# Changes to a minibinder against a RelE/StbE family toxin

The target is a type II toxin-antitoxin system mRNA interferase toxin of the RelE/StbE family, from the Parcubacteria group.

Target sequence: MKIFQSNKFERSLKKLPRHTIEKAIERIFLFEQNPFDRRLDTHKLHGKLKNLWSFSVIDRIRVLFEFDKSDVILLDIGDHDLYR

Starting binder sequence: NSEERQFDLMVEAFVLRLKLRRVAASMREAIAKIEGYKSGRIKAPNWREKMAQERDILAEGPEEYARLEAEYERVARELAEALAQ

Computed backbone of the complex, before any changes:
Amino acid sequence: MKIFQSNKFERSLKKLPRHTIEKAIERIFLFEQNPFDRRLDTHKLHGKLKNLWSFSVIDRIRVLFEFDKSDVILLDIGDHDLYR
Amino acid sequence: NSEERQFDLMVEAFVLRLKLRRVAASMREAIAKIEGYKSGRIKAPNWREKMAQERDILAEGPEEYARLEAEYERVARELAEALAQ
Repeated sequence: MKIFQSNKFERSLKKLPRHTIEKAIERIFLFEQNPFDRRLDTHKLHGKLKNLWSFSVIDRIRVLFEFDKSDVILLDIGDHDLYR
Repeated sequence: NSEERQFDLMVEAFVLRLKLRRVAASMREAIAKIEGYKSGRIKAPNWREKMAQERDILAEGPEEYARLEAEYERVARELAEALAQ
């Protein structure tokens, strides 16, 4: 499984507070080992975001991603505003 | 400040590594698709056109990889210098 990122993910990541960025990088390494590790609270989204997924970073911060066959594309990171 | 700059460099190095992985992966995938079209394993009415698109990826990929690798090396060098202070 290979992990890729969108330009939006990169921009959103760099805007986060330092401790949140550190946690996000740690959680992405964990996700690479096991996308469904319980600590990640990984789940599929519904409705207009069908086929998109998210996993937890810290507090209300989540990563929005999609599967592309056996690979993953990180699409965005942030709080509830990700879904607007 | 020096600590904030070091952190920004570490984040940039992380991002650049992911970009390098994507370019490398796209070139490997293009090679596999070209082999599939040439062998007949992948069948499509317009396979020559599709194969030409994959060849374009291979033509552009090394330059993009070299550009990203040079940026990664710059970031890594600046980080090493900052940490040695």

All structures and binding effects described here are predicted by computer rather than measured.

## 1. Candidate V15M

The V15M variant's predicted binding parallels that of the parent sequence, which at this point is the starting design. The change replaces a branched valine in the binder's first helix with a longer, flexible methionine. Neither version settles into a reliable position on the target, so no contacts can be assigned. Val15 stays.

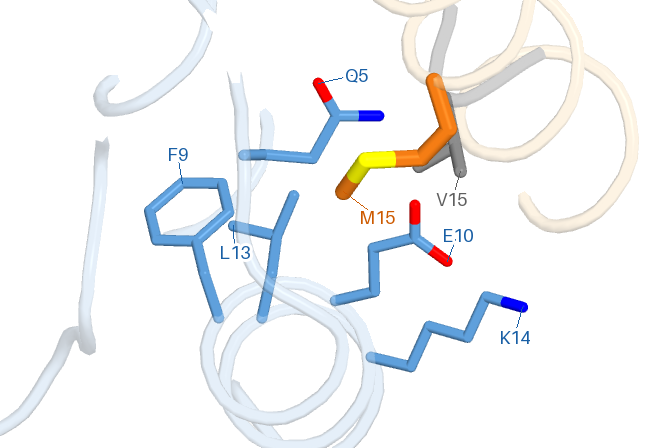
V15M near target Gln5, Glu10 and Leu13, with the old side chain in gray, the new one in orange and target residues in blue. Dashes in these pictures mark polar contacts in a single prediction; the text counts only contacts that most of the models share.

## 2. Candidate V11M

The predicted effect of V11M on binding is negative. This is the same substitution one helical turn earlier, adding reach while staying hydrophobic. The binder's placement remains uncertain, so contacts cannot explain the loss. Val11 is kept.

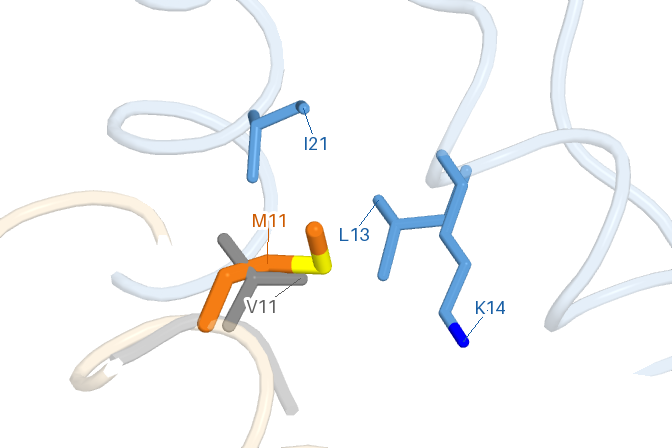
V11M with target Leu13, Lys14 and Ile21.

## 3. Candidate F14L, L18A

The F14L, L18A variant is built from the parent sequence and is predicted to be the weaker binder. Both changes shrink hydrophobic side chains on one face of the first helix. Less surface to bury is a possible cause, but there is no dependable model of the complex to confirm it. Both are dropped.

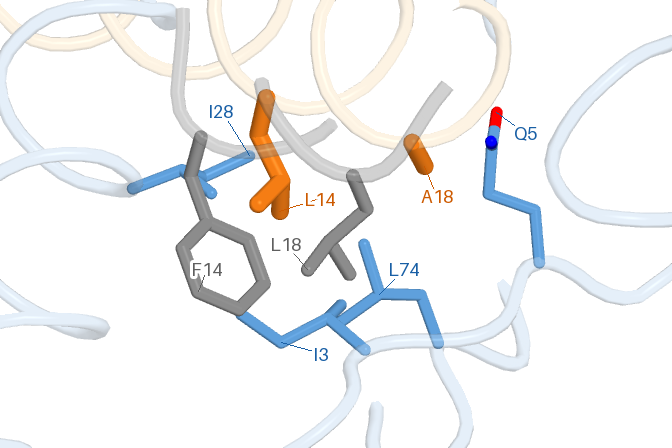
F14L and L18A with target Ile3, Gln5, Ile28 and Leu74, the old binder overlaid on the new pose.

## 4. Candidate E12V, F14M, R22L

With E12V, F14M and R22L, the binder is predicted to hold the target less tightly. The first helix trades an acid and a base for hydrophobic residues and loses an aromatic ring. The added hydrophobicity brings no defined binding mode, and the parent sequence stands.

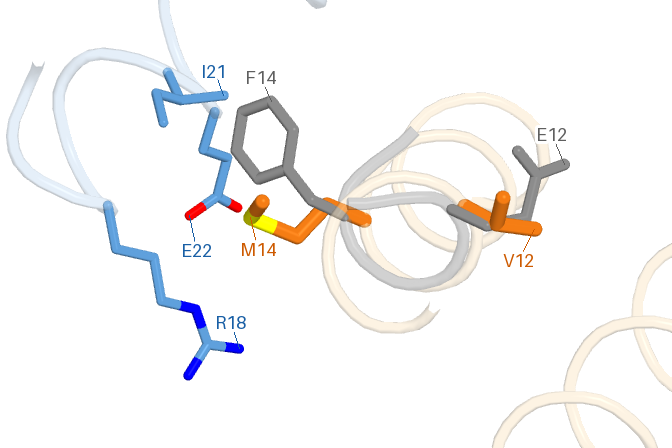
F14M and E12V with target Arg18, Ile21 and Glu22, the old binder overlaid on the new pose.

## 5. Candidate E12D, F14R, R28E

In the prediction, the E12D, F14R, R28E variant underperforms the parent sequence. On the first helix, an acid is shortened, a ring gives way to a positive charge, and another charge is reversed. Docking is still unresolved and no single change can be blamed. None is kept.

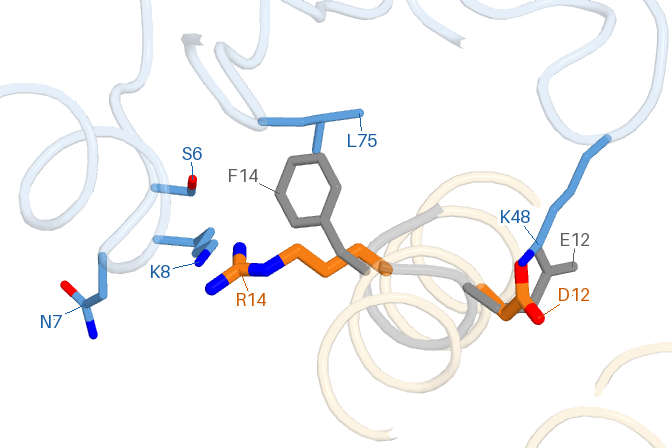
F14R and E12D with target Ser6, Asn7, Lys8, Lys48 and Leu75, the old binder overlaid on the new pose.

## 6. Candidate A25M

The computed effect of A25M on binding is neutral. Methionine offers much more hydrophobic surface than alanine at this first-helix position, yet the binder still finds no definite site. Ala25 remains.

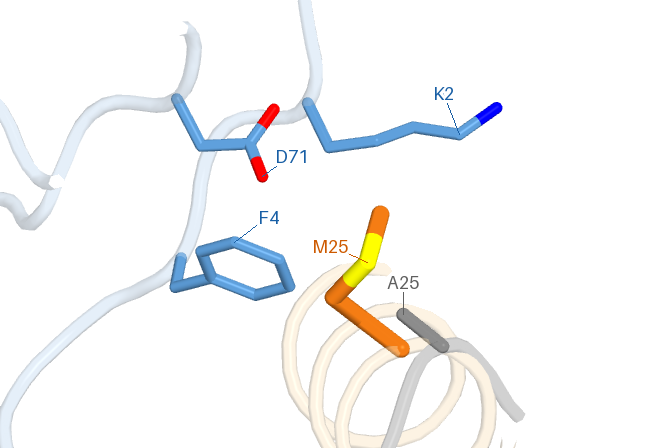
A25M with target Lys2, Phe4 and Asp71.

## 7. Candidate E12V, F14Y, R17T

Made from the parent sequence, the E12V, F14Y, R17T variant is the weaker binder in the prediction. Binder position 14 keeps its ring and gains a hydroxyl, while two charged neighbors become beta-branched residues, which generally suit helices less well. With no trustworthy pose, the cause stays open. The changes are discarded.

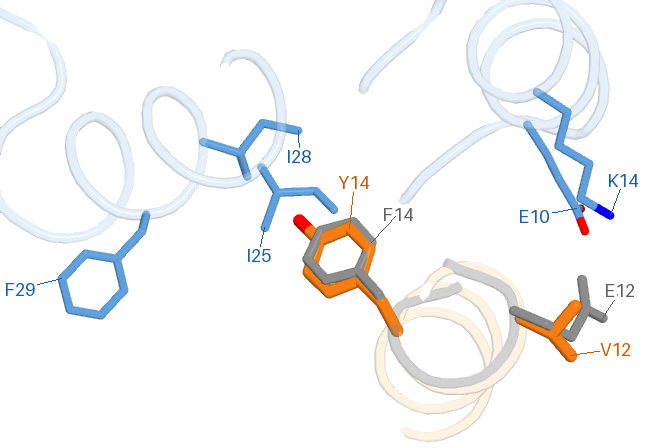
F14Y and E12V with target Glu10, Lys14, Ile25, Ile28 and Phe29.

## 8. Candidate V11I, F14L

With V11I and F14L, the modelled binder appears to bind less tightly, and neither change is kept. Both positions stay hydrophobic, and the pose stays uncertain. Every candidate so far that replaces binder Phe14 fares worse, which suggests the residue matters, although it is never changed alone.

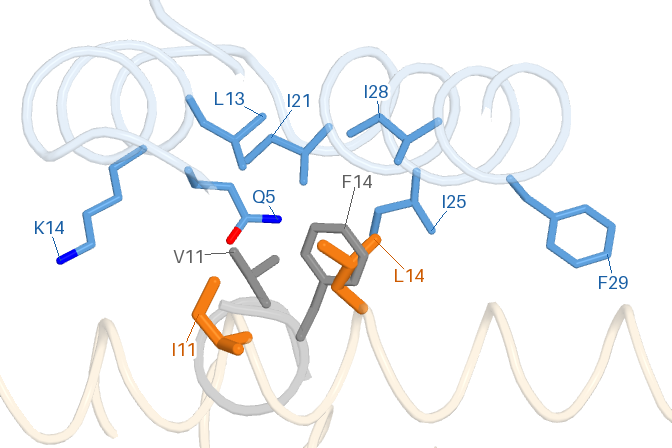
F14L and V11I with target Leu13, Ile21, Ile25 and Ile28.

## 9. Candidate F7Y, R22K

The F7Y, R22K variant's predicted binding falls below that of the parent sequence. Both first-helix changes are conservative: tyrosine adds a hydroxyl, and lysine keeps arginine's charge with fewer hydrogen-bond donors. There are no reliable contacts to account for the decline, and the starting design remains the parent sequence.

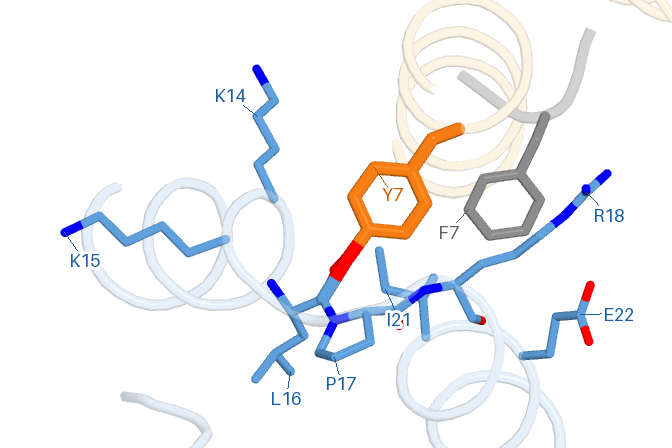
F7Y with target Arg18, Ile21, Glu22 and nearby residues.

## 10. Candidate R21N

The predicted effect of R21N on binding is strongly positive. The binder now takes up a well-defined position. Asn21, in its first helix, rests against target Lys2, Ile3 and Phe4 and hydrogen-bonds to the backbone of Ile3.

These target residues lie in a strand, and a short amide is well suited to pairing with a strand's exposed backbone groups. The longer arginine may have been too bulky for such a close approach, or repelled by target Lys2. This candidate becomes the parent sequence.

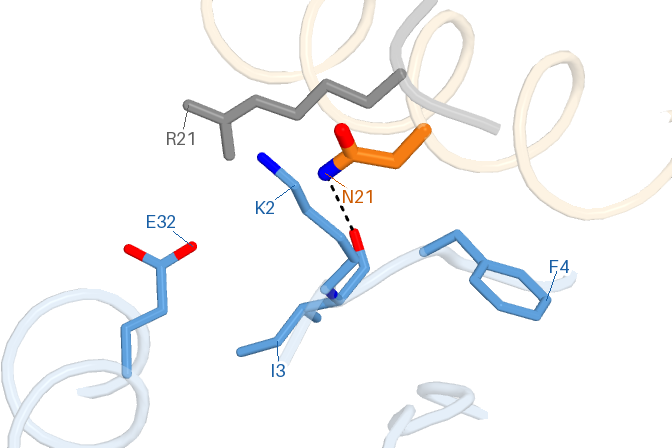
R21N with target Lys2, Ile3, Phe4 and Glu32.

## 11. Candidate M10R, K19R, Q53R

The M10R, K19R, Q53R variant is built from the new parent sequence and is predicted to be by far the stronger binder. In the first helix, Met10 only grazes target Glu22 and Ile25, and Arg10 holds no lasting contact in this model. Binder Arg19 keeps the salt bridge that Lys19 makes with target Glu10, but also comes near the like charge of target Lys14. Position 53, in the binder's second helix, has no stable contact before or after.

These contacts do not explain so large a gain, and the three changes cannot be separated. All are carried forward.

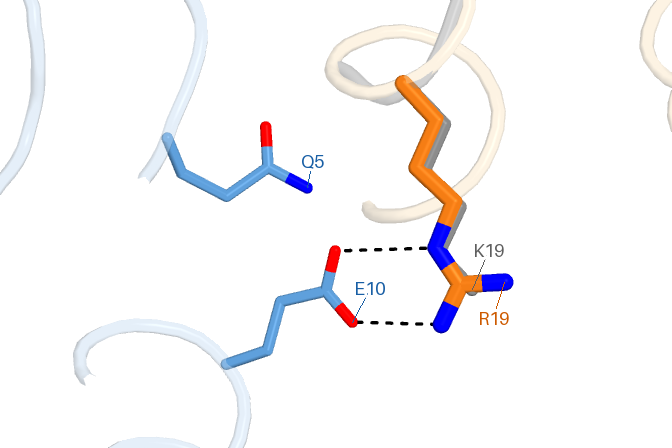
K19R with target Gln5 and Glu10.

## 12. Candidate E4P, N21I

With E4P and N21I, the binder is predicted to bind far less tightly. The defined pose disappears. In the parent sequence, binder Asn21 lies against target Lys2 and hydrogen-bonds to the Ile3 backbone, while binder Glu4 has no persistent contact.

An isoleucine side chain cannot form that hydrogen bond, which is a likely cause. Proline may also disturb the start of the first helix, so the blame cannot be placed on position 21 alone. Both changes are rejected.

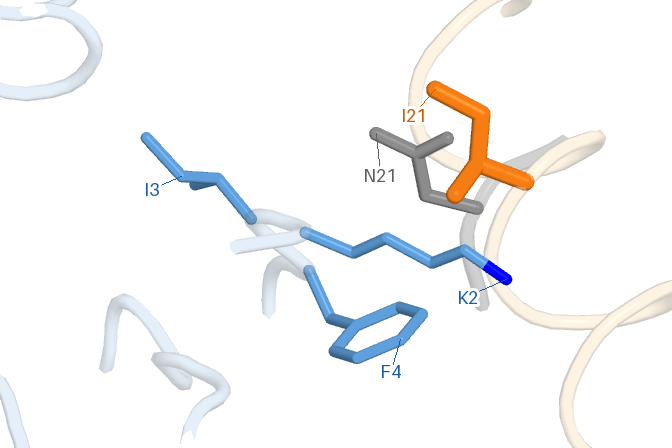
N21I with target Lys2, Ile3 and Phe4.

## 13. Candidate E60K

The E60K variant's computed binding matches that of the parent sequence. Binder position 60 sits in the second helix and engages the target with neither side chain, which probably explains why a full charge reversal matters so little. Glu60 stays.

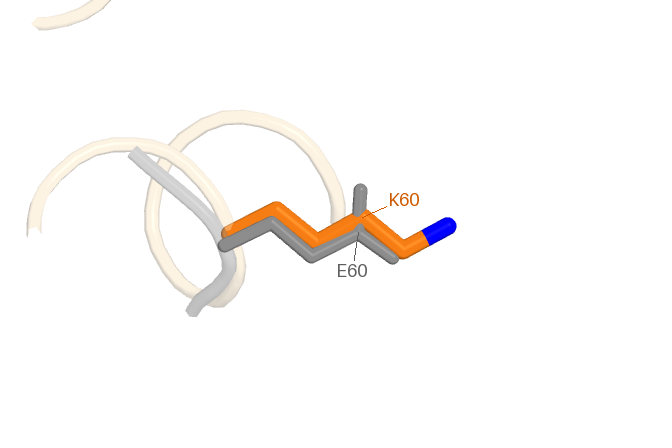
E60K, with no target residue close enough to be drawn.

## 14. Candidate S2N, V15I

The predicted effect of S2N and V15I on binding is positive. Binder position 2, at the start of the first helix, makes no regular contact as serine or asparagine. Binder Ile15 packs against Glu10 in a target helix, as Val15 does.

Isoleucine's extra carbon may fit more snugly against the nonpolar stem of that glutamate. However, the contact partner is unchanged, and neither change is tested alone. Both enter the parent sequence.

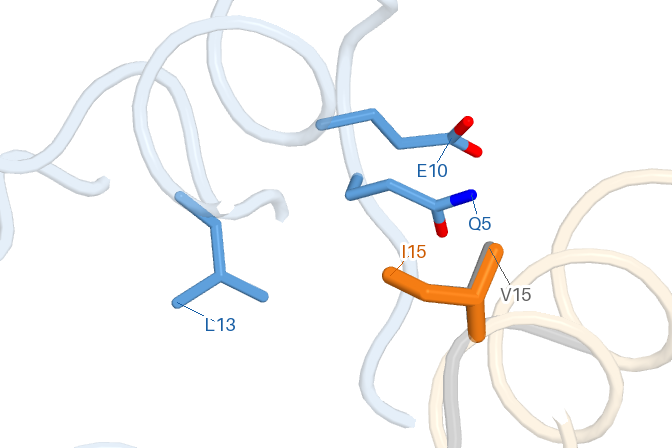
V15I with target Gln5, Glu10 and Leu13.

## 15. Candidate A32E, E60K

Derived from the updated parent sequence, the A32E, E60K variant is predicted to be neither stronger nor weaker. Binder Ala32, in the first helix, has no steady partner, whereas Glu32 reaches target Lys69 and forms a salt bridge. Binder Lys60 again stays clear of the target. Neither change is adopted.

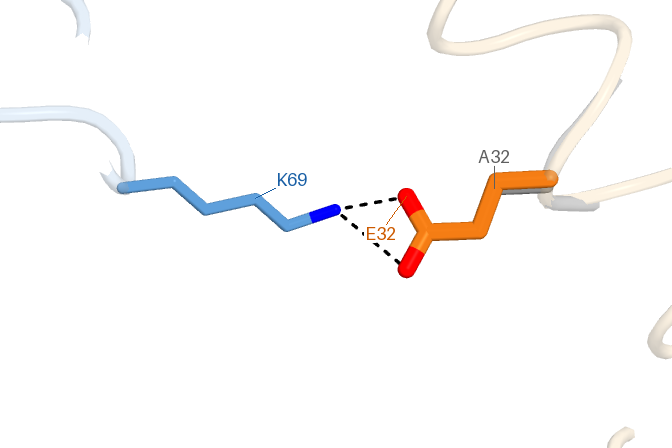
A32E with target Lys69.

## 16. Candidate A32E

With A32E alone, the modelled binder appears to bind just as tightly as the parent sequence. The salt bridge to target Lys69 forms again, so E60K was evidently not masking a benefit. An ion pair at the rim of an interface may gain little, since both charges are already well solvated by water. Ala32 is retained.

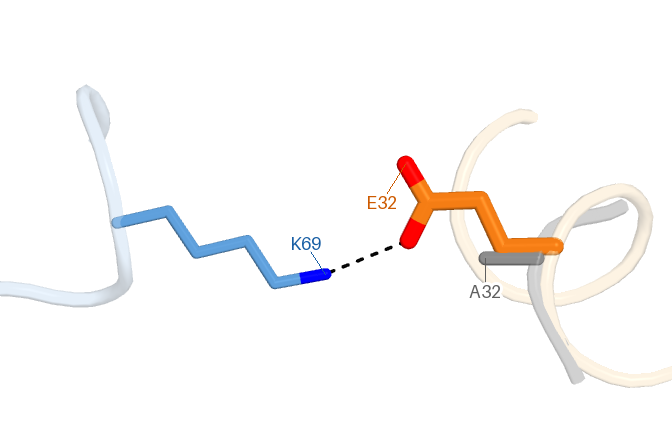
A32E beside target Lys69.

## 17. Candidate F14I, R19P, R22A

The F14I, R19P, R22A variant's predicted binding falls far short of the parent sequence's. Binder Phe14 lies against Leu13, Ile25 and Ile28 in the target's helices, while Ile14 meets Ile25 and Phe29 instead. Binder Pro19 gives up the salt bridge to target Glu10 and merely brushes Gln5. Binder Arg22 packs on target Phe4, hydrogen-bonds to Asn7 and the Gln5 backbone, and pairs with Glu10. Ala22 offers only packing against target Lys2 and Phe4.

The whole binder shifts. Its Asn21 loses the hydrogen bond to target Ile3, its Leu18 leaves target Gln5, and its Ala25 moves from target Phe4 to Lys2. Binder Val11 gains packing on target Ile21 and Ile25, evidently too little to compensate. The lost polar network, the missing ring and a proline in mid-helix could each contribute. None of the changes is kept.

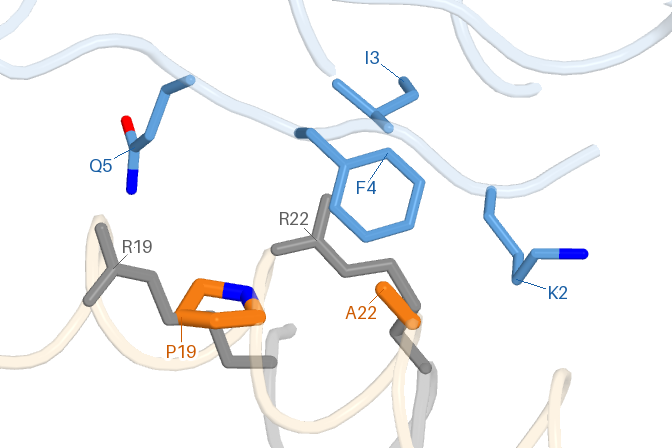
R22A and R19P with target Lys2, Ile3, Phe4 and Gln5, the old binder overlaid on the new pose.

## 18. Candidate V11R

The predicted effect of V11R on binding is strongly negative. Binder Val11 makes only glancing contact with target Ile21 and Ile25. Arg11 packs against Ile21, but elsewhere binder Ile15 loses its packing on target Glu10, and binder Arg22 loses its salt bridge to the same residue.

A long, charged side chain beside this hydrophobic patch probably nudges the helix out of its seat. The earlier loss with methionine also fits a preference for a compact residue, although that candidate has no reliable pose. Val11 stays.

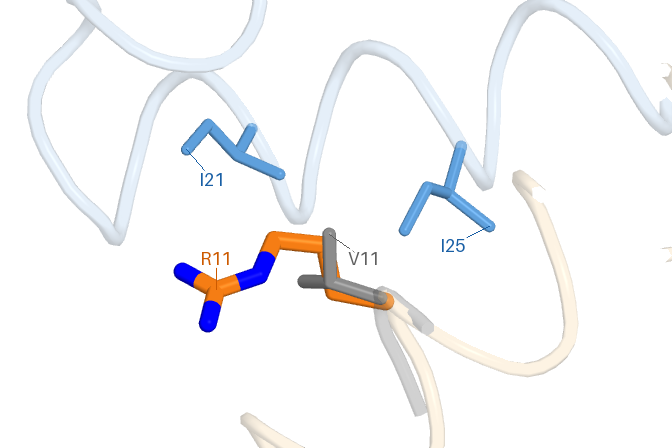
V11R with target Ile21 and Ile25.

## 19. Candidate D8E, I31V

The D8E, I31V variant is built from the parent sequence and is expected to bind about equally well. One change lengthens an acid and the other trims a hydrophobic side chain. Both lie in the first helix, but neither position contacts the target consistently before or after, which fits the neutral result. Neither is carried forward.

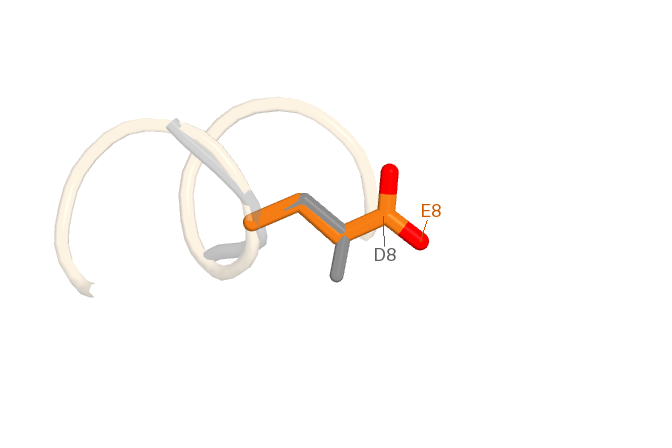
D8E, with no target residue near enough to be drawn.

## The final design and what the target favors

The best design is candidate 14, which carries S2N, M10R, V15I, K19R, R21N and Q53R. It has a confidently modelled interface and is predicted to bind far better than the starting design.

Final binder sequence: NNEERQFDLRVEAFILRLRLNRVAASMREAIAKIEGYKSGRIKAPNWREKMARERDILAEGPEEYARLEAEYERVARELAEALAQ

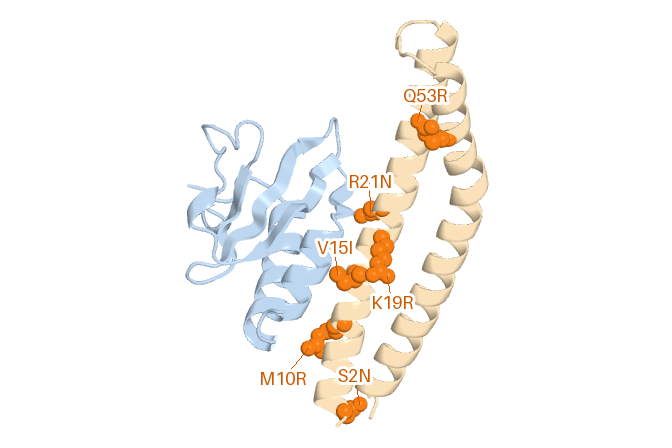
The whole final complex, with the target in pale blue, the binder in pale orange and side chains that differ from the start as orange spheres.

The predictions favor a binder whose first helix lies across the target's N-terminal strand and neighboring helices. The clearest preference is for a short, polar asparagine at binder position 21, which hydrogen-bonds to the backbone of target Ile3. Beside it, binder Arg22 links target Phe4, Gln5, Asn7 and Glu10, a role suited to arginine's reach and many hydrogen-bond donors.

Hydrophobic side chains carry much of the rest. Binder Phe14 covers target Leu13, Ile25 and Ile28, and binder Phe7 lies against target Arg18, Ile21 and Glu22. Binder Ile15 packs on target Glu10, binder Leu18 on target Ile3 and Gln5, and binder Ala25 on target Phe4.

Complementary charges surround this core. In the final model, binder Arg10, Arg17, Arg19 and Arg28 pair with target Glu22, Glu32, Glu10 and Asp71, respectively, and binder Glu4 pairs with target Arg18. Their individual contributions are not isolated.

The predictions disfavor long side chains, especially arginine, at binder position 11, and arginine at position 21. Replacing binder Phe14 or Arg22, or putting proline in the first helix, also accompanies weaker predicted binding, though always alongside other changes. A peripheral salt bridge to target Lys69 adds no clear benefit, and neither do the substitutions tried at binder positions 8, 31 and 60.